# Tuning a minibinder for single-stranded DNA-binding protein

The target is single-stranded DNA-binding protein from Betaproteobacteria, which coats exposed DNA strands during replication and repair. The site consists mostly of β-strands, with adjoining loops. The binding effects and structures described here come from prediction, not measurement.

Target sequence: MANVQVIQRHAHLASAVKLEFVNGREGKVAKAVLTAISNSRRGSGEERSEEATAIQWTLWAKQAEHAAEYLGKGSHVNIVGRVRNNNYQDNDGVEVYGLAFTVDEIDYLDSKAEGEARRARDGAGEPPPAAPSATNSSRKARNERQPAHA

Starting binder, 85 residues: QHYNDTIIIDTDNPVKDPKGVFLKRIDVLREFRSRRGNVLNLVQFTYSDGRRFYAVIFSGERDFRFSSYSRDEAEAAFDRLAAAQ

Computed backbone of the complex, before any changes:
Amino acid sequence: MANVQVIQRHAHLASAVKLEFVNGREGKVAKAVLTAISNSRRGSGEERSEEATAIQWTLWAKQAEHAAEYLGKGSHVNIVGRVRNNNYQDNDGVEVYGLAFTVDEIDYLDSKAEGEARRARDGAGEPPPAAPSATNSSRKARNERQPAHA
Amino acid sequence: QHYNDTIIIDTDNPVKDPKGVFLKRIDVLREFRSRRGNVLNLVQFTYSDGRRFYAVIFSGERDFRFSSYSRDEAEAAFDRLAAAQ
Repeated sequence: MANVQVIQRHAHLASAVKLEFVNGREGKVAKAVLTAISNSRRGSGEERSEEATAIQWTLWAKQAEHAAEYLGKGSHVNIVGRVRNNNYQDNDGVEVYGLAFTVDEIDYLDSKAEGEARRARDGAGEPPPAAPSATNSSRKARNERQPAHA
Repeated sequence: QHYNDTIIIDTDNPVKDPKGVFLKRIDVLREFRSRRGNVLNLVQFTYSDGRRFYAVIFSGERDFRFSSYSRDEAEAAFDRLAAAQ
């Protein structure tokens, strides 16, 4: 199976980080899910456009706990991770096709003060991002992600 | 850092489908490994509207050597690049 790496630079979190603990082979493991949105410009002059890429990333273990502690809606990050197809059958036996994105490296680009302010806003019940939620989650039904680079 | 088998998809590089269309699936259709250990890949991207996009890329490189919505063009580019190895 080919190893596929995805690089998403200068992304901002669409919502609060969702942290949970799940059963692993050797006990409970932290799992965090976050959706990061990045914008890239295409073309030049009058044909110039911006494209938003929304990716739902999964983080594990200490990386997950750290992300949940320091990141919130609007947090500024760089992410490098792995992607693979994540297909499964739903409760009705219908095939669901998607991608799974797991973070390998994540850089926090905000200052500590900015991160704390963003986390405080998450406790206020923030709305989801305006664009469709990234359907390419790391562990379950995923489908759409903006295409990677060419 | 030299993952000869790693395919790199950088969201800053132009691939694309503009608006309202999401990437749903990535498939590596063909792989060619040169004697020097370079790996050339033919990659299919499937989008939410069913549209497919194709790229020819060496593992470890960040830019596609060729890309097209035409599978035939991408297959031809793959064959040319593989033969040149």

Initially, binder I7, I9 and T11 form backbone hydrogen bonds with target N3, Q5 and I7, while binder D10 and D12 form salt bridges with target R9. All mutations are in the binder, and each variant is compared with the parent sequence, the best design up to that point.

## I9N and T11W

Is predicted binding increased, decreased or unchanged by I9N with T11W?

Decreased. Binder I9, in the first strand, pairs with target Q5 and I7, and binder loop residue T11 hydrogen-bonds to target I7 and R42. The variant has no reliable docked position, and neither mutation can be blamed separately.

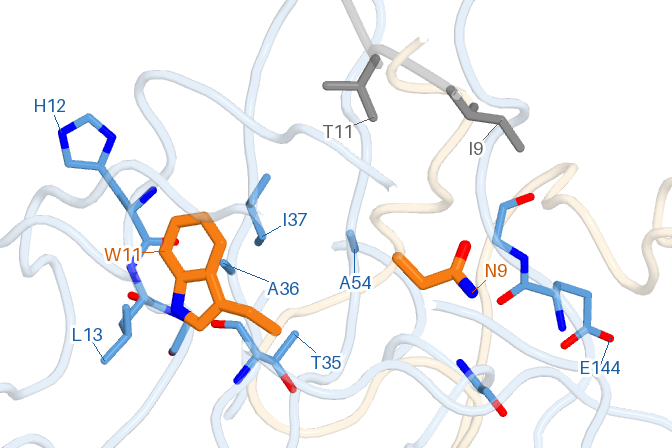
I9N and T11W overlaid on the parent's pose near target T35, I37 and A54, with old side chains gray, new ones orange and target residues blue. Throughout, dashed lines are the polar contacts of just the one model drawn; a bond that most other predictions lack is treated as absent in the text.

## K24Y

Does K24Y sacrifice predicted binding strength?

No, strength is roughly preserved. This second-strand lysine only grazes target Y97, G98 and L99. Tyrosine rests against target Y97 in a shifted pose, but brings no clear benefit and is not kept.

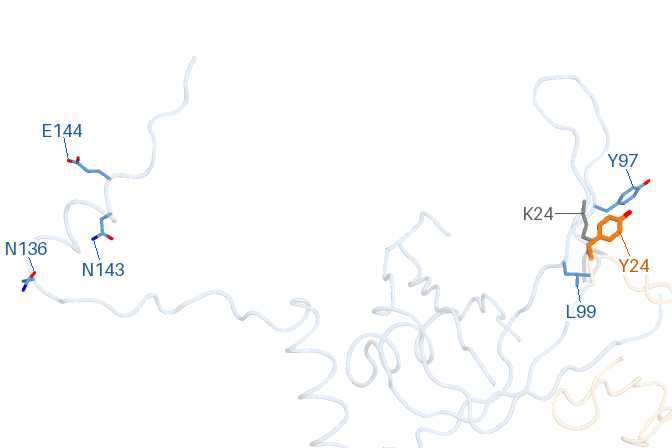
K24Y beside target Y97 and L99.

## N13W

How does predicted affinity change with N13W?

It holds about steady. The binder's loop asparagine just brushes target R42, and tryptophan finds no lasting partner. The pose moves and binder D10 loses its packing against target I7. The parent sequence stays.

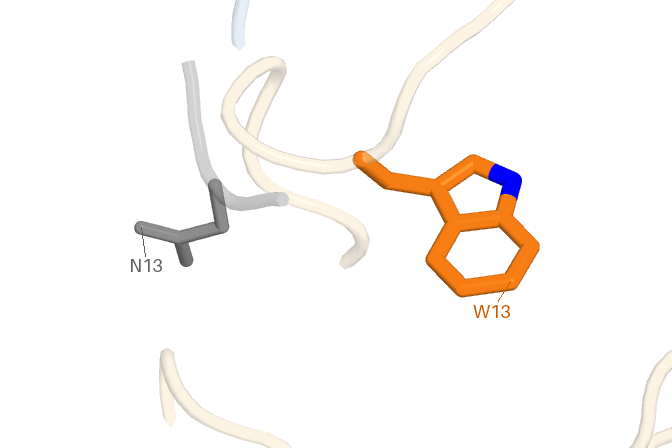
N13W with the old binder overlaid on the new pose and no target residue close enough to draw.

## I9R

Does I9R increase modelled binding, decrease it or leave it unchanged?

It decreases it. Binder I9's backbone pairing with target Q5 and I7 gives way to an uncertain placement. Arginine has the same backbone groups, so a hydrophobic side chain may help hold this strand in position.

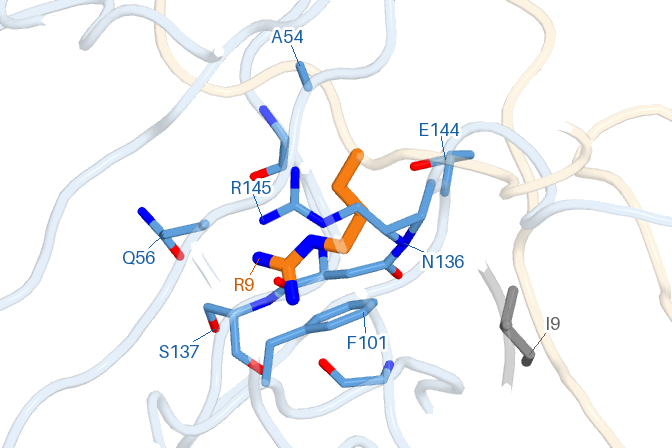
I9R overlaid on the parent's pose near target A54, Q56, L99 and F101.

## R62T

Is R62T expected to cost binding strength?

Yes, predicted strength is lost. Binder loop residue R62 lies near the like-charged target R9, yet neutral threonine leaves no dependable pose. The contacts do not explain this.

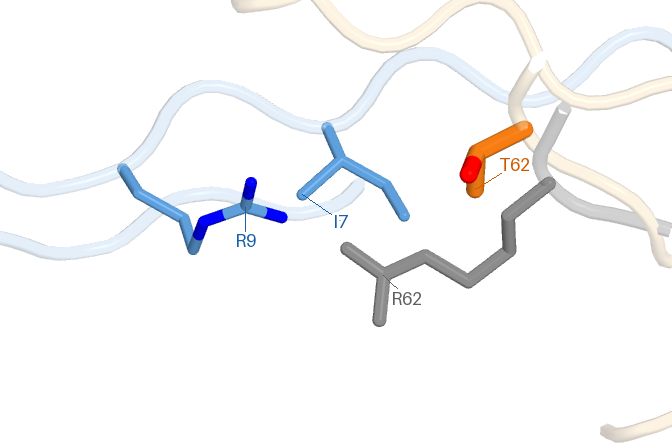
R62T near target I7 and R9.

## R62W

What happens to predicted affinity with R62W?

It falls. Tryptophan also removes the charge near target R9, and docking is again uncertain. Since small and large replacements both fare worse, arginine may support the binder's own structure.

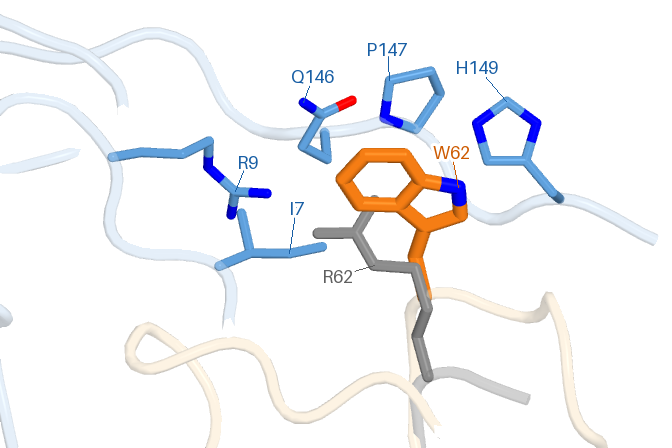
R62W near target I7 and R9.

## I7L

Is computed binding higher, lower or unchanged with I7L?

Essentially unchanged. Although the pose shifts, this first-strand position keeps its backbone bonds to target N3 and Q5 and its packing against target V4. The similarly sized leucine appears to do the same job, but is not carried forward.

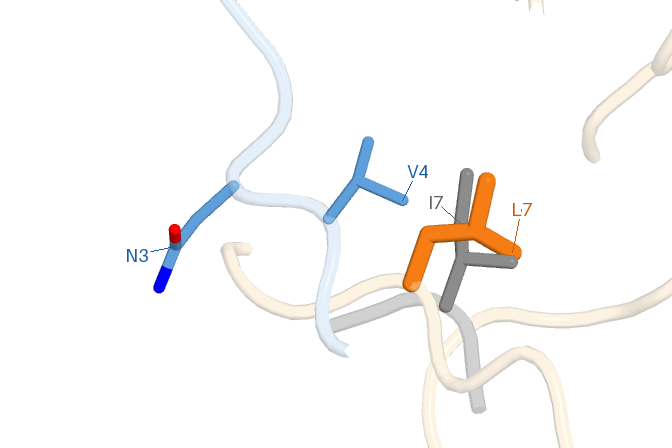
I7L beside target N3 and V4, with the old binder overlaid on the new pose.

## D10Y and L23V

Do D10Y and L23V together sacrifice predicted strength?

Yes, strength is sacrificed. In the parent sequence, strand residue D10 touches target I7 and pairs with target R9, while loop residue L23 leans on target L99. The variant cannot be placed reliably. Either the lost charge or the shorter loop side chain could be responsible.

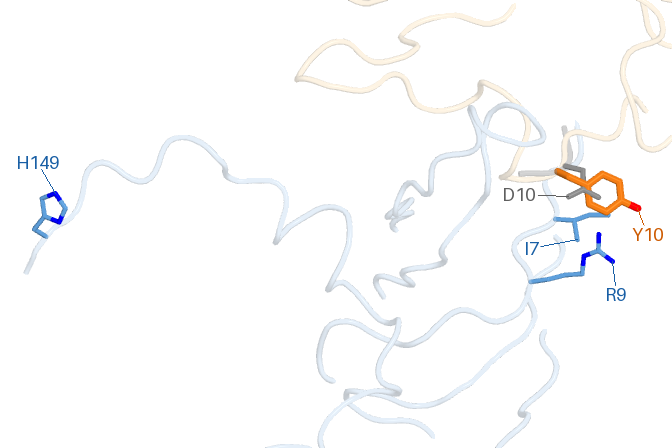
D10Y near target I7 and R9.

## I7W

How does predicted affinity respond to I7W?

It falls. Isoleucine fits against target V4 while pairing with target N3 and Q5, but tryptophan yields no settled pose. Given that leucine is tolerated, the large ring probably crowds the strand pairing.

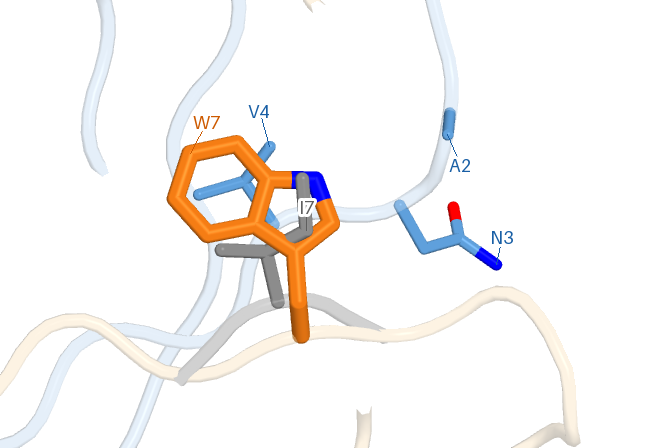
I7W beside target A2, N3 and V4.

## D10W

Is predicted binding increased, decreased or unchanged by D10W alone?

Decreased. Tryptophan cannot replace the salt bridge to target R9, and the binder's placement becomes unreliable. Both variants with an aromatic residue here fare worse, suggesting that the negative charge matters.

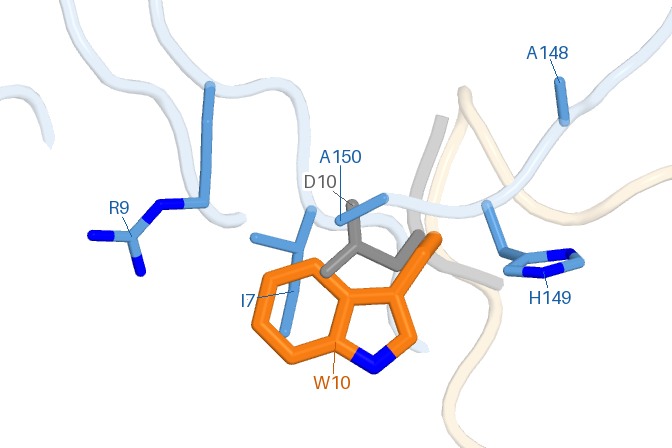
D10W near target I7 and R9.

## D17M

Does D17M sacrifice modelled binding strength?

No, it improves greatly. The binder's loop aspartate only skims target E51, another acid, whereas methionine settles against target A52 and T53. The pose shifts and adds hydrogen bonds from binder T11, D12 and L23 to target S38, S40 and A54, respectively. A flexible, nonpolar side chain plausibly lets the loop sit closer. This variant becomes the parent sequence.

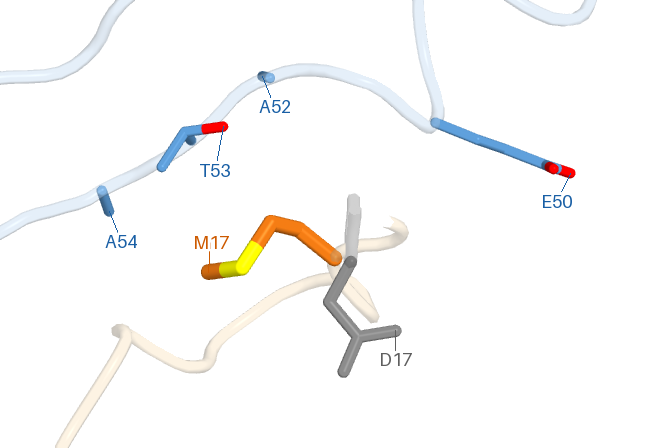
D17M near target A52, T53 and A54, with the old binder overlaid on the new pose.

## D63P

What change in predicted affinity follows D63P?

It falls sharply. Binder loop residue D63 forms a salt bridge with target R42, while proline makes no persistent contact. The hydrogen bonds to target S38, S40 and A54 also disappear, although binder I9 gains contact with target V4. Lost charge, proline's rigidity or both may unseat the binder.

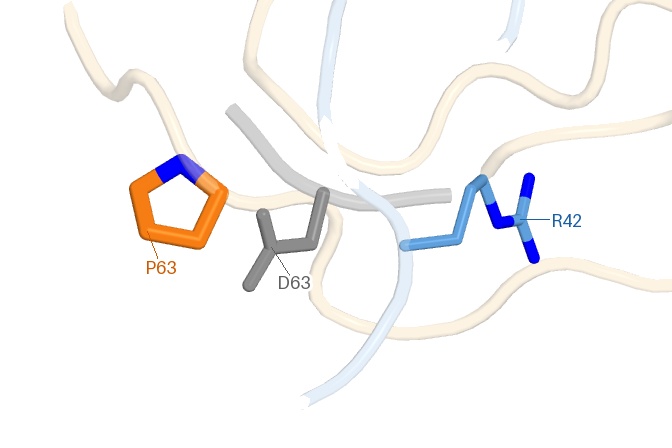
D63P near target R42.

## R25L and V28L

Do R25L and V28L raise computed binding, lower it or leave it unchanged?

They lower it greatly. In the binder's second strand, R25 lies against target L99, which L25 hardly reaches, while L28 meets target A2 more fully than valine does. Binder D12 loses its bond to target S40, and binder I26 loses contact with target V4. The two mutations' effects cannot be separated.

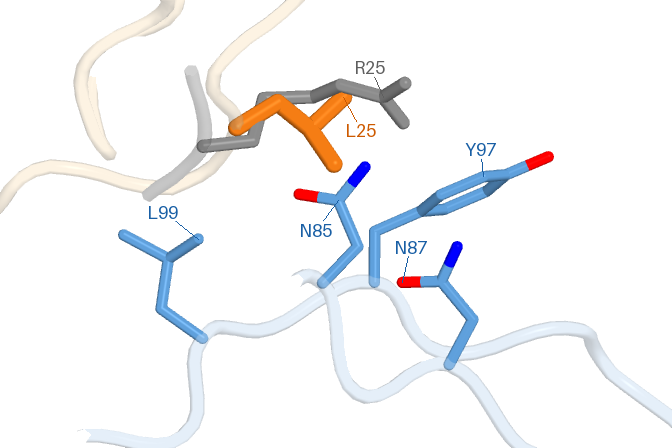
R25L near target Y97 and L99, with the old binder overlaid on the new pose.

## I26T

Does I26T cost predicted binding strength?

Yes, a great deal. Binder I26, in the second strand, nestles against target V4, V83 and F101. With threonine, no trustworthy pose emerges, probably because a smaller, polar side chain suits this hydrophobic patch poorly.

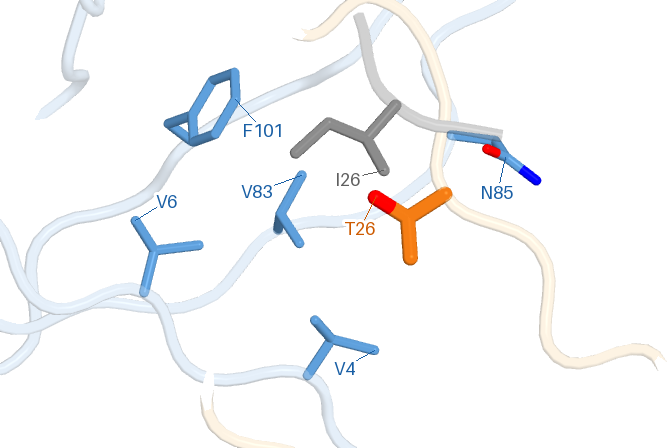
I26T among target V4, V83 and F101.

## L23Y

How does L23Y affect predicted affinity?

It drops steeply. Binder L23 touches target F101 and shares a backbone hydrogen bond with target A54. Tyrosine trades both for packing against target L99, and the bonds to target S38 and S40 vanish. The ring may be too bulky for the loop's position.

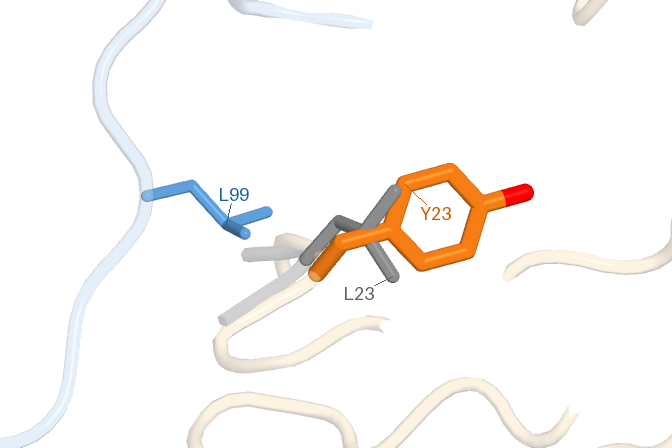
L23Y beside target L99, with the old binder overlaid on the new pose.

## V15P and F22L

Is predicted binding increased, decreased or unchanged by V15P with F22L?

Increased, and both loop mutations are kept. Binder V15 grazes target E51 and T53, whereas proline has no consistent contact. Binder L22 rests on target A54, as phenylalanine does. The contacts do not explain the gain, and neither mutation can take sole credit.

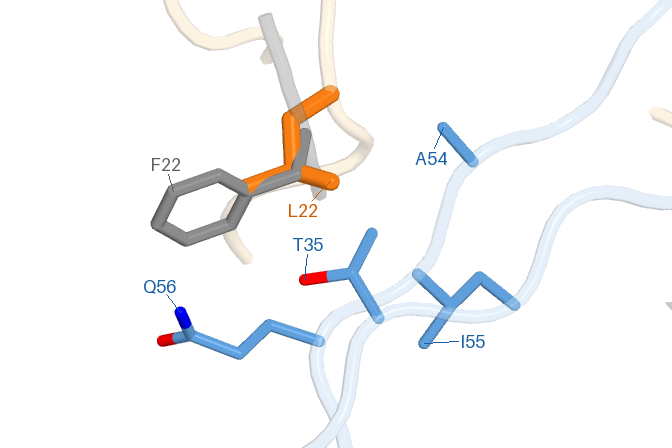
F22L near target T35, A54, I55 and Q56.

## The design with V15P, D17M and F22L

The best design carries these three mutations and is predicted to bind far better than the starting binder.

Its sequence: QHYNDTIIIDTDNPPKMPKGVLLKRIDVLREFRSRRGNVLNLVQFTYSDGRRFYAVIFSGERDFRFSSYSRDEAEAAFDRLAAAQ

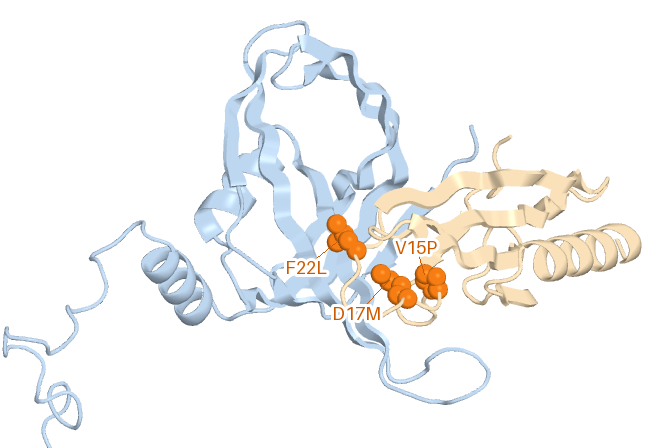
The final complex, with the target pale blue, the binder pale orange and the V15P, D17M and F22L side chains as orange spheres.

## What does this target want from a binder?

The predictions favor backbone pairing with target N3, Q5 and I7, supported by isoleucine or leucine at binder position 7 and isoleucine at 9. Acidic binder residues at 10 and 12 meet target R9, and binder T11 and D12 hydrogen-bond to target S38 and S40.

They also favor nonpolar packing: binder M17 against target T53, binder L23 against target I55 and F101, and binder I26 against target V4, V83 and F101. Binder L22, beside target A54, is favored in combination with P15.

The predictions argue for keeping binder R62 and D63, and against bulky aromatics at binder positions 7, 10 and 23, polar or charged replacements at 9 and 26, and the R25L and V28L pair.